Mutational analysis of an antibody Fv against an HPt domain

The starting design is an antibody Fv modelled against a mostly helical surface of an HPt domain-containing protein from Bacillota. Every structure and change in binding described here comes from a computational model, not from measurement.

Target sequence: MITLSECYEKMEGNYLDVKTRLRSDRLIDKFLKKFLDDPSFSQFMQAIDEKNAKDAFMALHTLKGICQNLGMGALYESANELCELFRLGWSDEGASKSTTLGVVYEQTINAIKEHFL

Starting design: VH: QVQLVQSGAEVKKPGASVKVSCKAFGYISIGATMHWVRQAPGQGLEWVGWILLKKDKLRYAQKFQGRVTMTRDTSISTAYMELSRLRSDDTAVYYCARGLLLAGIALILYWGQGTMVTVSS VL: DIQMTQSPSSVSASVGDRVTIACQASQSISDDLNWYQQRPGKAPQLLIYKASNLWSGVPSRFSGSGSGTDFTLTINSLQPEDFATYYCQQPNVYSSTFGGGTKLEIK

The two are predicted to dock like this:
Amino acid sequence: MITLSECYEKMEGNYLDVKTRLRSDRLIDKFLKKFLDDPSFSQFMQAIDEKNAKDAFMALHTLKGICQNLGMGALYESANELCELFRLGWSDEGASKSTTLGVVYEQTINAIKEHFL
Amino acid sequence: QVQLVQSGAEVKKPGASVKVSCKAFGYISIGATMHWVRQAPGQGLEWVGWILLKKDKLRYAQKFQGRVTMTRDTSISTAYMELSRLRSDDTAVYYCARGLLLAGIALILYWGQGTMVTVSS
Amino acid sequence: DIQMTQSPSSVSASVGDRVTIACQASQSISDDLNWYQQRPGKAPQLLIYKASNLWSGVPSRFSGSGSGTDFTLTINSLQPEDFATYYCQQPNVYSSTFGGGTKLEIK
Repeated sequence: MITLSECYEKMEGNYLDVKTRLRSDRLIDKFLKKFLDDPSFSQFMQAIDEKNAKDAFMALHTLKGICQNLGMGALYESANELCELFRLGWSDEGASKSTTLGVVYEQTINAIKEHFL
Repeated sequence: QVQLVQSGAEVKKPGASVKVSCKAFGYISIGATMHWVRQAPGQGLEWVGWILLKKDKLRYAQKFQGRVTMTRDTSISTAYMELSRLRSDDTAVYYCARGLLLAGIALILYWGQGTMVTVSS
Repeated sequence: DIQMTQSPSSVSASVGDRVTIACQASQSISDDLNWYQQRPGKAPQLLIYKASNLWSGVPSRFSGSGSGTDFTLTINSLQPEDFATYYCQQPNVYSSTFGGGTKLEIK
């Protein structure tokens, strides 16, 4: 079990930013738990597998917004970069860079899980 | 902190089979893979294959095709590798390794502690 | 299969040294190359993915570069814990291959 501050450090996020926005650790905990059930990343993976640029963009746009609100800085930056790459259609560069998003997503999820152990 | 815990060392005779287990602790995403990689004493790493933990999809290295079977039991978060018709040059440490499958790439992130399999008469 | 050739097979160095390890693919793999560290008696650990990205918790003295067929791993200011064997890997889903390894020994 790790603290919220340690959790945000491990995910390369900004605890002070999310604390300022949400004002309580209880609310931060609530939304971190909800994030574990968010389908945006799995929807993105499916879109990449199907080469569906529209669905990839929409999944990334949703994930990006959630990450911004929750102070998940590293995941936000990766999702935002990919979101822009898919905005106007299929991007081979975006597909190649999806590995980096996957790594940062795993890092973020593992930090959240460790916090709630 | 993803943790992988493998079953204990095995000693087998030529012609036998071995089944190594790997229990995963932590989150398992839809793209999560379990790789198996072996290392003979004093040698380098050799990829054996991977299995997706949440879908019915796998790949074996050609060298092991016909002798290796990879399975998983999602109810206990455990993956298995079975190698049949063992011979002395199958003596190695067998690692399970948790990875991700994205855009044609199977990335390895976390490794188990290894299971020594010794094949001798 | 894509063959991965590492050089040198071993290198002797002192604490504080700068070490560069090379990895060459038999055909272009773009930037799809990973580096692993294996300390004696331990399982390998991921260091670098996609040629140049440091994995979580990896010290900044490690860096990777290259694309296509030629890749390098660089360790700046070698520390005692860095004496290990290093492996490159091309992670193609159909036929992943590792380099033969580079053993880094204390001089």

Residues are numbered sequentially along each chain. Binder residues carry the prefix HC (heavy chain) or LC (light chain), and unprefixed residues belong to the target.

The heavy chain gathers around target E106, which forms a hydrogen bond with HC S29 and a salt bridge with HC R98, and lies against HC L100 and HC L109. In CDR-H1, HC Y27 rests on I109 and K113, while HC I30 covers S42 and M45. In CDR-H3, HC L102 also meets M45, and HC Y110 hydrogen-bonds to N110. On the light-chain side, LC Y49 lies over T100 and V103, LC W55 adjoins V103, and LC K50 reaches along T99 to hydrogen-bond with the backbone and side chain of S96. Each variant is compared with the reference, the best design up to that point.

1. As for HC S29G + HC A103S, the binder is predicted to bind about as well as before. Glycine removes the CDR-H1 hydrogen bond to E106. In CDR-H3, the new serine bonds to the backbone of A95, which alanine only grazes. One polar contact may compensate for the other, although the two effects are not separated. The starting design remains the reference.

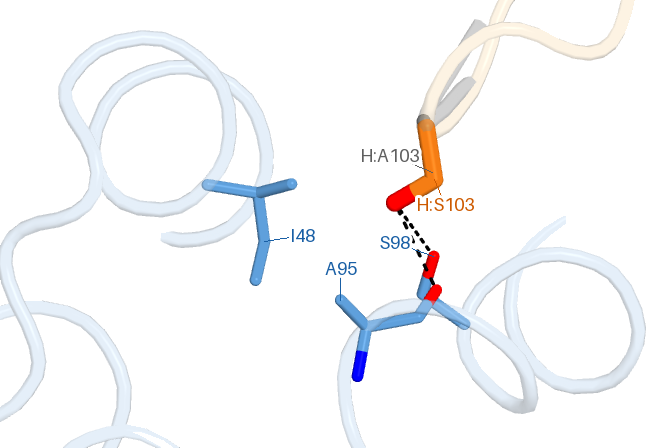
HC A103S beside target I48, A95 and S98, with the old side chain in gray, the new one in orange and target residues in blue. Here and below, any dashes link polar atoms that lie close in one sampled model; the description keeps to bonds found in a majority of the models.

2. With HC Y27S + HC G31N + HC R98Y applied, predicted binding is reduced. The model cannot place this variant reliably, so its contacts are unknown. The mutations remove the ring that rests on I109 and K113, enlarge a glycine near M45, and take away the charge paired with E106. Any of these could be costly, and none is kept.

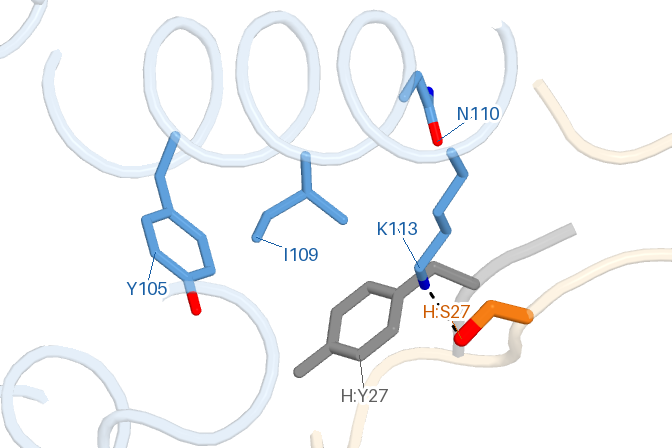
HC Y27S with target Y105, I109, N110 and K113.

3. The predicted affinity of HC I30P + HC L109I + HC Y110F is compromised. Again, no dependable binding geometry emerges. Proline may distort CDR-H1 beside S42 and M45, isoleucine alters the shape presented to E106, and phenylalanine lacks the hydroxyl for bonding to N110. These explanations remain conjecture, and the reference stands.

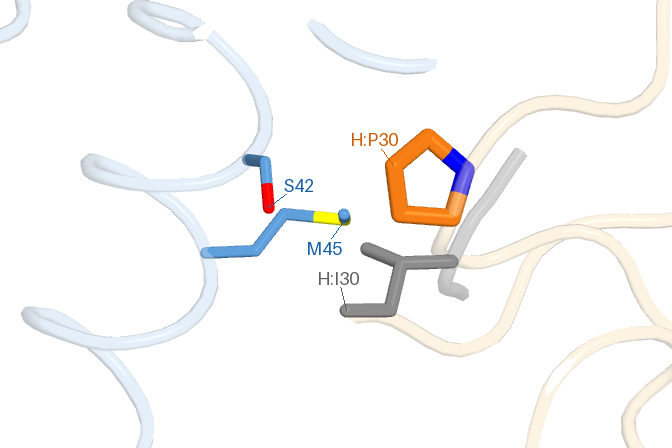
HC I30P with target S42 and M45.

4. HC I105Y + HC L109Y is expected to be neutral for binding relative to the reference. At HC 105, tyrosine merely brushes T99, as isoleucine does. HC Y109 meets V103 and hydrogen-bonds to E106, and further contacts appear elsewhere. However, HC Y27 loses K113, HC Y110 loses its bond to N110, and LC Y49 leaves V103. The interface seems to rearrange without net benefit, and neither mutation is retained.

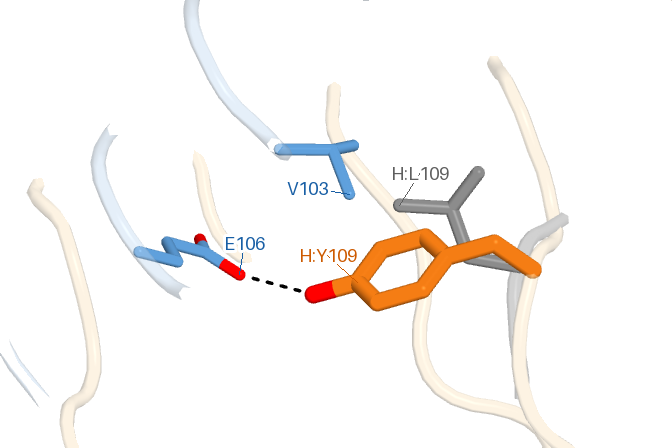
HC L109Y with target V103 and E106, the old binder superimposed on the new pose.

5. As for HC S29H, the binder ends up binding better in the model. Histidine preserves the hydrogen bond that serine makes to E106, and its ring also lies against F41 and M45. This single mutation accounts for the gain, probably because imidazole can serve a carboxylate and a neighbouring nonpolar patch at once. The variant becomes the reference.

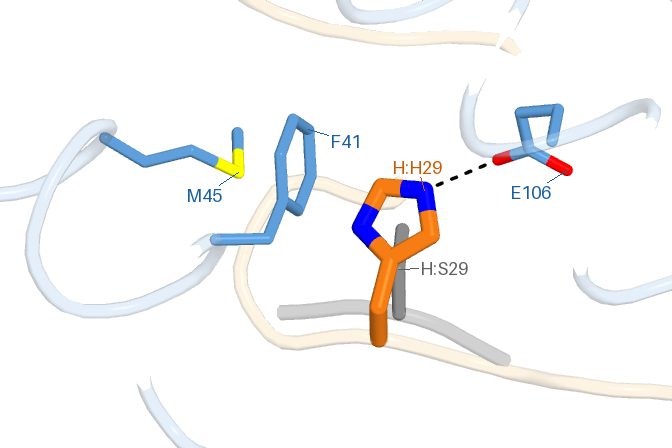
HC S29H with target F41, M45 and E106.

6. With HC I30E + LC W55F applied, computed binding is enhanced. Glutamate stays against S42 but gives up M45, as does HC H29. In CDR-L2, the smaller phenylalanine ring still covers V103. New hydrogen bonds join HC Y27 to the backbone of L36 and LC S56 to Q107. The benefit may therefore be indirect, and it cannot be assigned to either mutation alone. Both are carried forward.

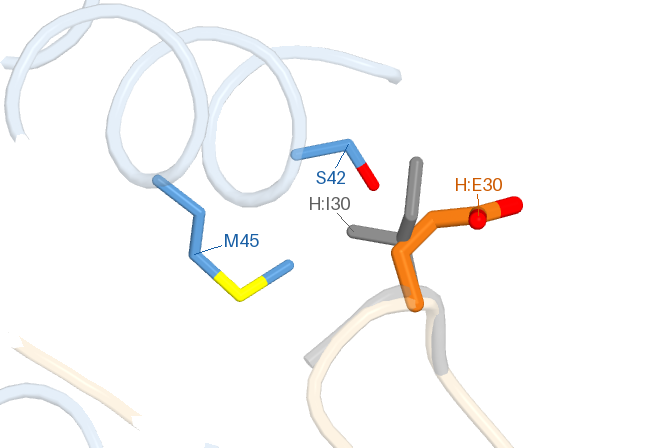
HC I30E with target S42 and M45.

7. The modelled affinity of HC Y27L + LC Y49T is improved. Leucine forfeits the bond to L36 but keeps I109 and K113, suggesting that an aliphatic side chain suffices there. Threonine, in the light-chain framework, loses T100 and only skims V103. Nearby, HC I105 and HC L107 replace LC K50 against T99, and LC N53 hydrogen-bonds to T100. These gains may outweigh the losses, and both mutations enter the reference.

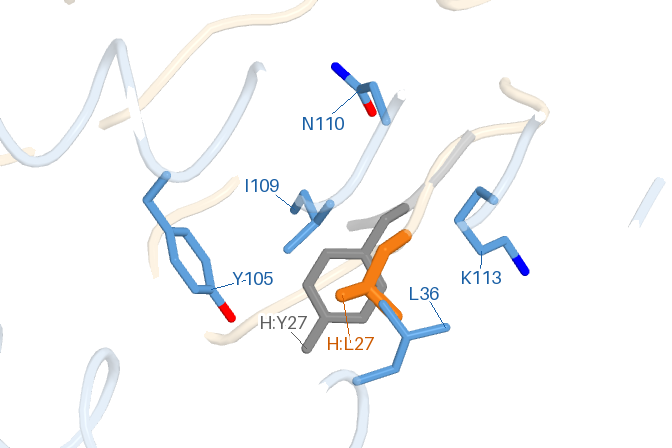
HC Y27L with target L36, Y105, I109, N110 and K113.

8. HC A32S + HC A106N + LC T49Y is predicted to benefit binding relative to the reference. The restored tyrosine spans T99, T100 and V103, a surface that threonine hardly reaches. HC S32 makes glancing contact with E106, and HC 106 has no lasting partner before or after. LC K50 regains T99 but loses its bond to the S96 backbone, while HC L100 leaves F41 and HC L107 leaves T99. The broad aromatic ring is a plausible contributor, but the other mutations could act through loop shape. All three are kept.

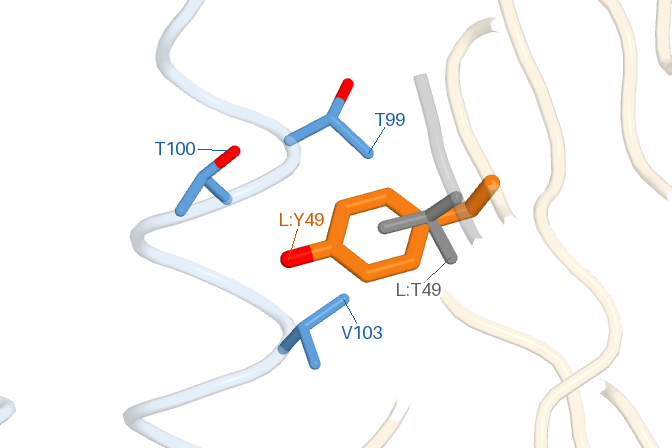
LC T49Y with target T99, T100 and V103.

9. As for HC E30D, predicted binding ends up about where it was. In the current reference, glutamate has only marginal contact with S42 and M45. The shorter aspartate settles against S42 and hydrogen-bonds to it. Such a bond may do little more than replace one to water, which would explain the lack of gain. HC E30 stays.

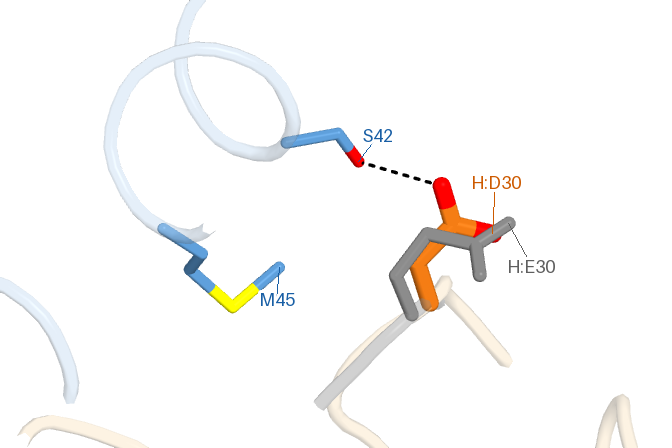
HC E30D with target S42 and M45.

10. With HC A103Q + LC K50Y applied, modelled binding is sharply reduced. The variant's position on the target is too uncertain for contacts to be read. In the reference, HC A103 just reaches I48, A95 and S98, where glutamine might not fit. LC K50 bonds to S96 and runs along T99, an arrangement that a rigid ring might not reproduce. The pair is discarded.

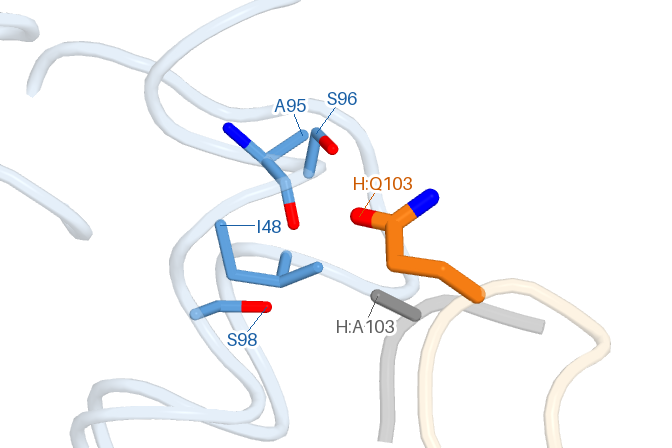
HC A103Q with target I48, A95, S96 and S98.

11. The computed affinity of HC L27Y + HC H29L + HC E30T is severely compromised. Tyrosine keeps I109 and adds K113, and threonine rests against M45. HC L29 touches Y105 and E106 but cannot supply histidine's side-chain hydrogen bond. In addition, HC L102 loses I48 and LC Y49 loses T99. Covering the E106 carboxylate with a nonpolar group is a possible cause, although the variant does not isolate it. The reference is unchanged.

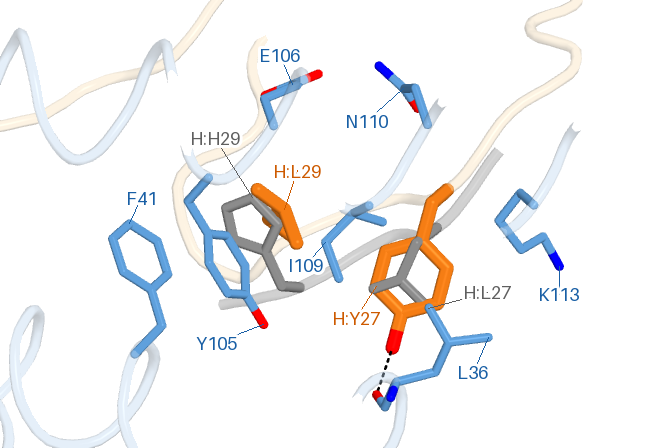
HC L27Y + HC H29L with target residues including F41, Y105, E106, I109 and K113.

12. HC L101F + LC S56D is expected to be highly detrimental to binding. Phenylalanine at HC 101 grazes M45 much as leucine does. Aspartate at LC 56 loses the hydrogen bond to Q107 and puts a negative charge near E12, while LC Y49 parts from T99. The contacts suggest repulsion and the missing bond as causes, without excluding an effect of the phenylalanine. Neither mutation is kept.

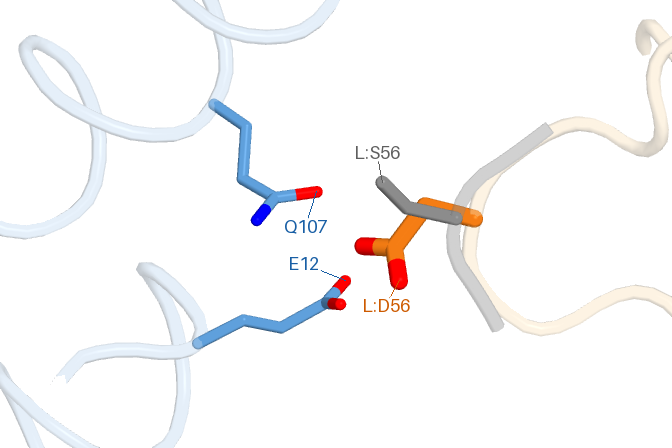
LC S56D with target E12 and Q107.

13. As for HC L27Y + HC S32D + HC Y110F, the binder is predicted to bind far worse. Tyrosine loses leucine's hold on I109 and only brushes L36, D37 and K113. HC D32 brings a negative charge close to E106, HC R98 comes near the similarly positive K113, and HC L102 loses I48. HC F110 fits more closely against N110, but this and other new contacts appear unable to offset those changes. The variant is set aside.

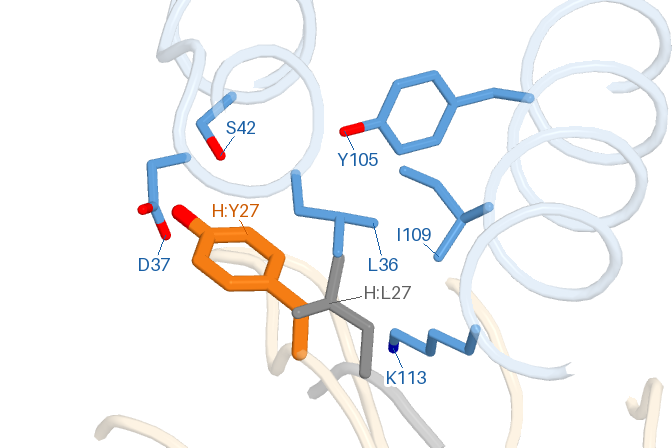
HC L27Y with target L36, D37, S42, Y105, I109 and K113.

14. With LC K50N applied, predicted binding is greatly reduced. Asparagine still lies against T99, but the hydrogen bond to S96 is gone. As the only mutation, it shows the importance of this CDR-L2 position, probably through lysine's reach and charged amino group. That reading also fits variant 10. LC K50 is retained.

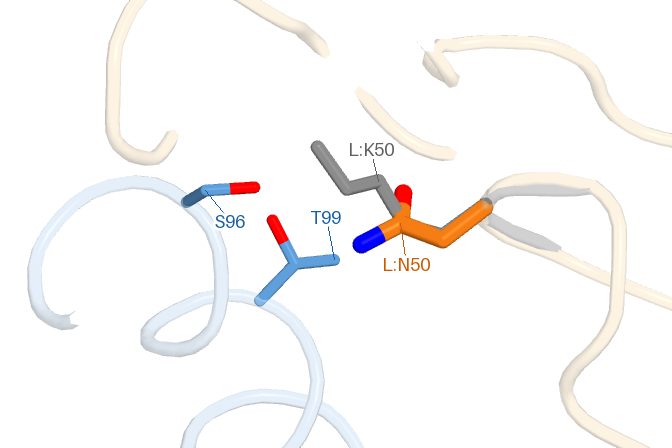
LC K50N with target S96 and T99.

The best design overall is variant 8, which is predicted to bind far better than the starting design and has a confidently modelled interface. It carries HC Y27L + HC S29H + HC I30E + HC A32S + HC A106N + LC W55F, with LC 49 returned to its original tyrosine.

Final design: VH: QVQLVQSGAEVKKPGASVKVSCKAFGLIHEGSTMHWVRQAPGQGLEWVGWILLKKDKLRYAQKFQGRVTMTRDTSISTAYMELSRLRSDDTAVYYCARGLLLAGINLILYWGQGTMVTVSS VL: DIQMTQSPSSVSASVGDRVTIACQASQSISDDLNWYQQRPGKAPQLLIYKASNLFSGVPSRFSGSGSGTDFTLTINSLQPEDFATYYCQQPNVYSSTFGGGTKLEIK

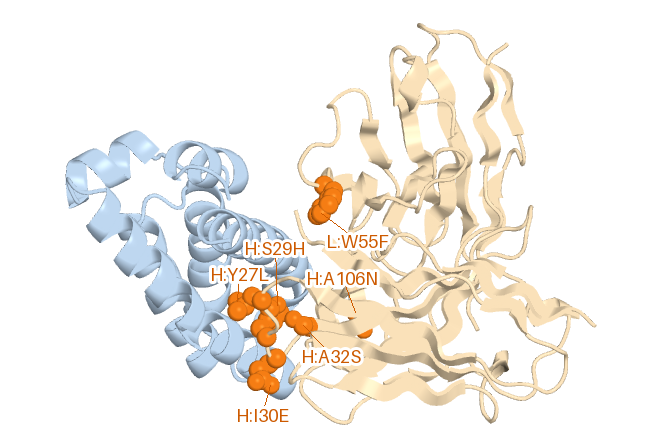
The final complex, with the target in pale blue, the binder in pale orange and side chains that differ from the start as orange spheres.

Against this target, the predictions favor nonpolar cover over the helices, combined with well-placed hydrogen bonds. The clearest evidence supports histidine at HC 29, bonding to E106 while resting on M45, and lysine at LC 50, reaching S96. Combined mutations give less direct support to a small neutral hydroxyl group at LC 56 for Q107, leucine at HC 27 for I109, tyrosine at LC 49 for T99, T100 and V103, and phenylalanine at LC 55 for V103. Aliphatic CDR-H3 residues supply much of the remaining surface: HC L100 on G102, HC L102 on M45, I48 and S98, HC I105 on T99, and HC L109 on E106. HC V2 adds a framework contact with N110, and HC 30 accepts either acidic residue.

The predictions disfavor shortening LC K50 to asparagine. With less certainty about the individual causes, they also disfavor a nonpolar side chain in place of HC H29, and acidic residues at HC 32 or LC 56, which face target E106 and E12 respectively.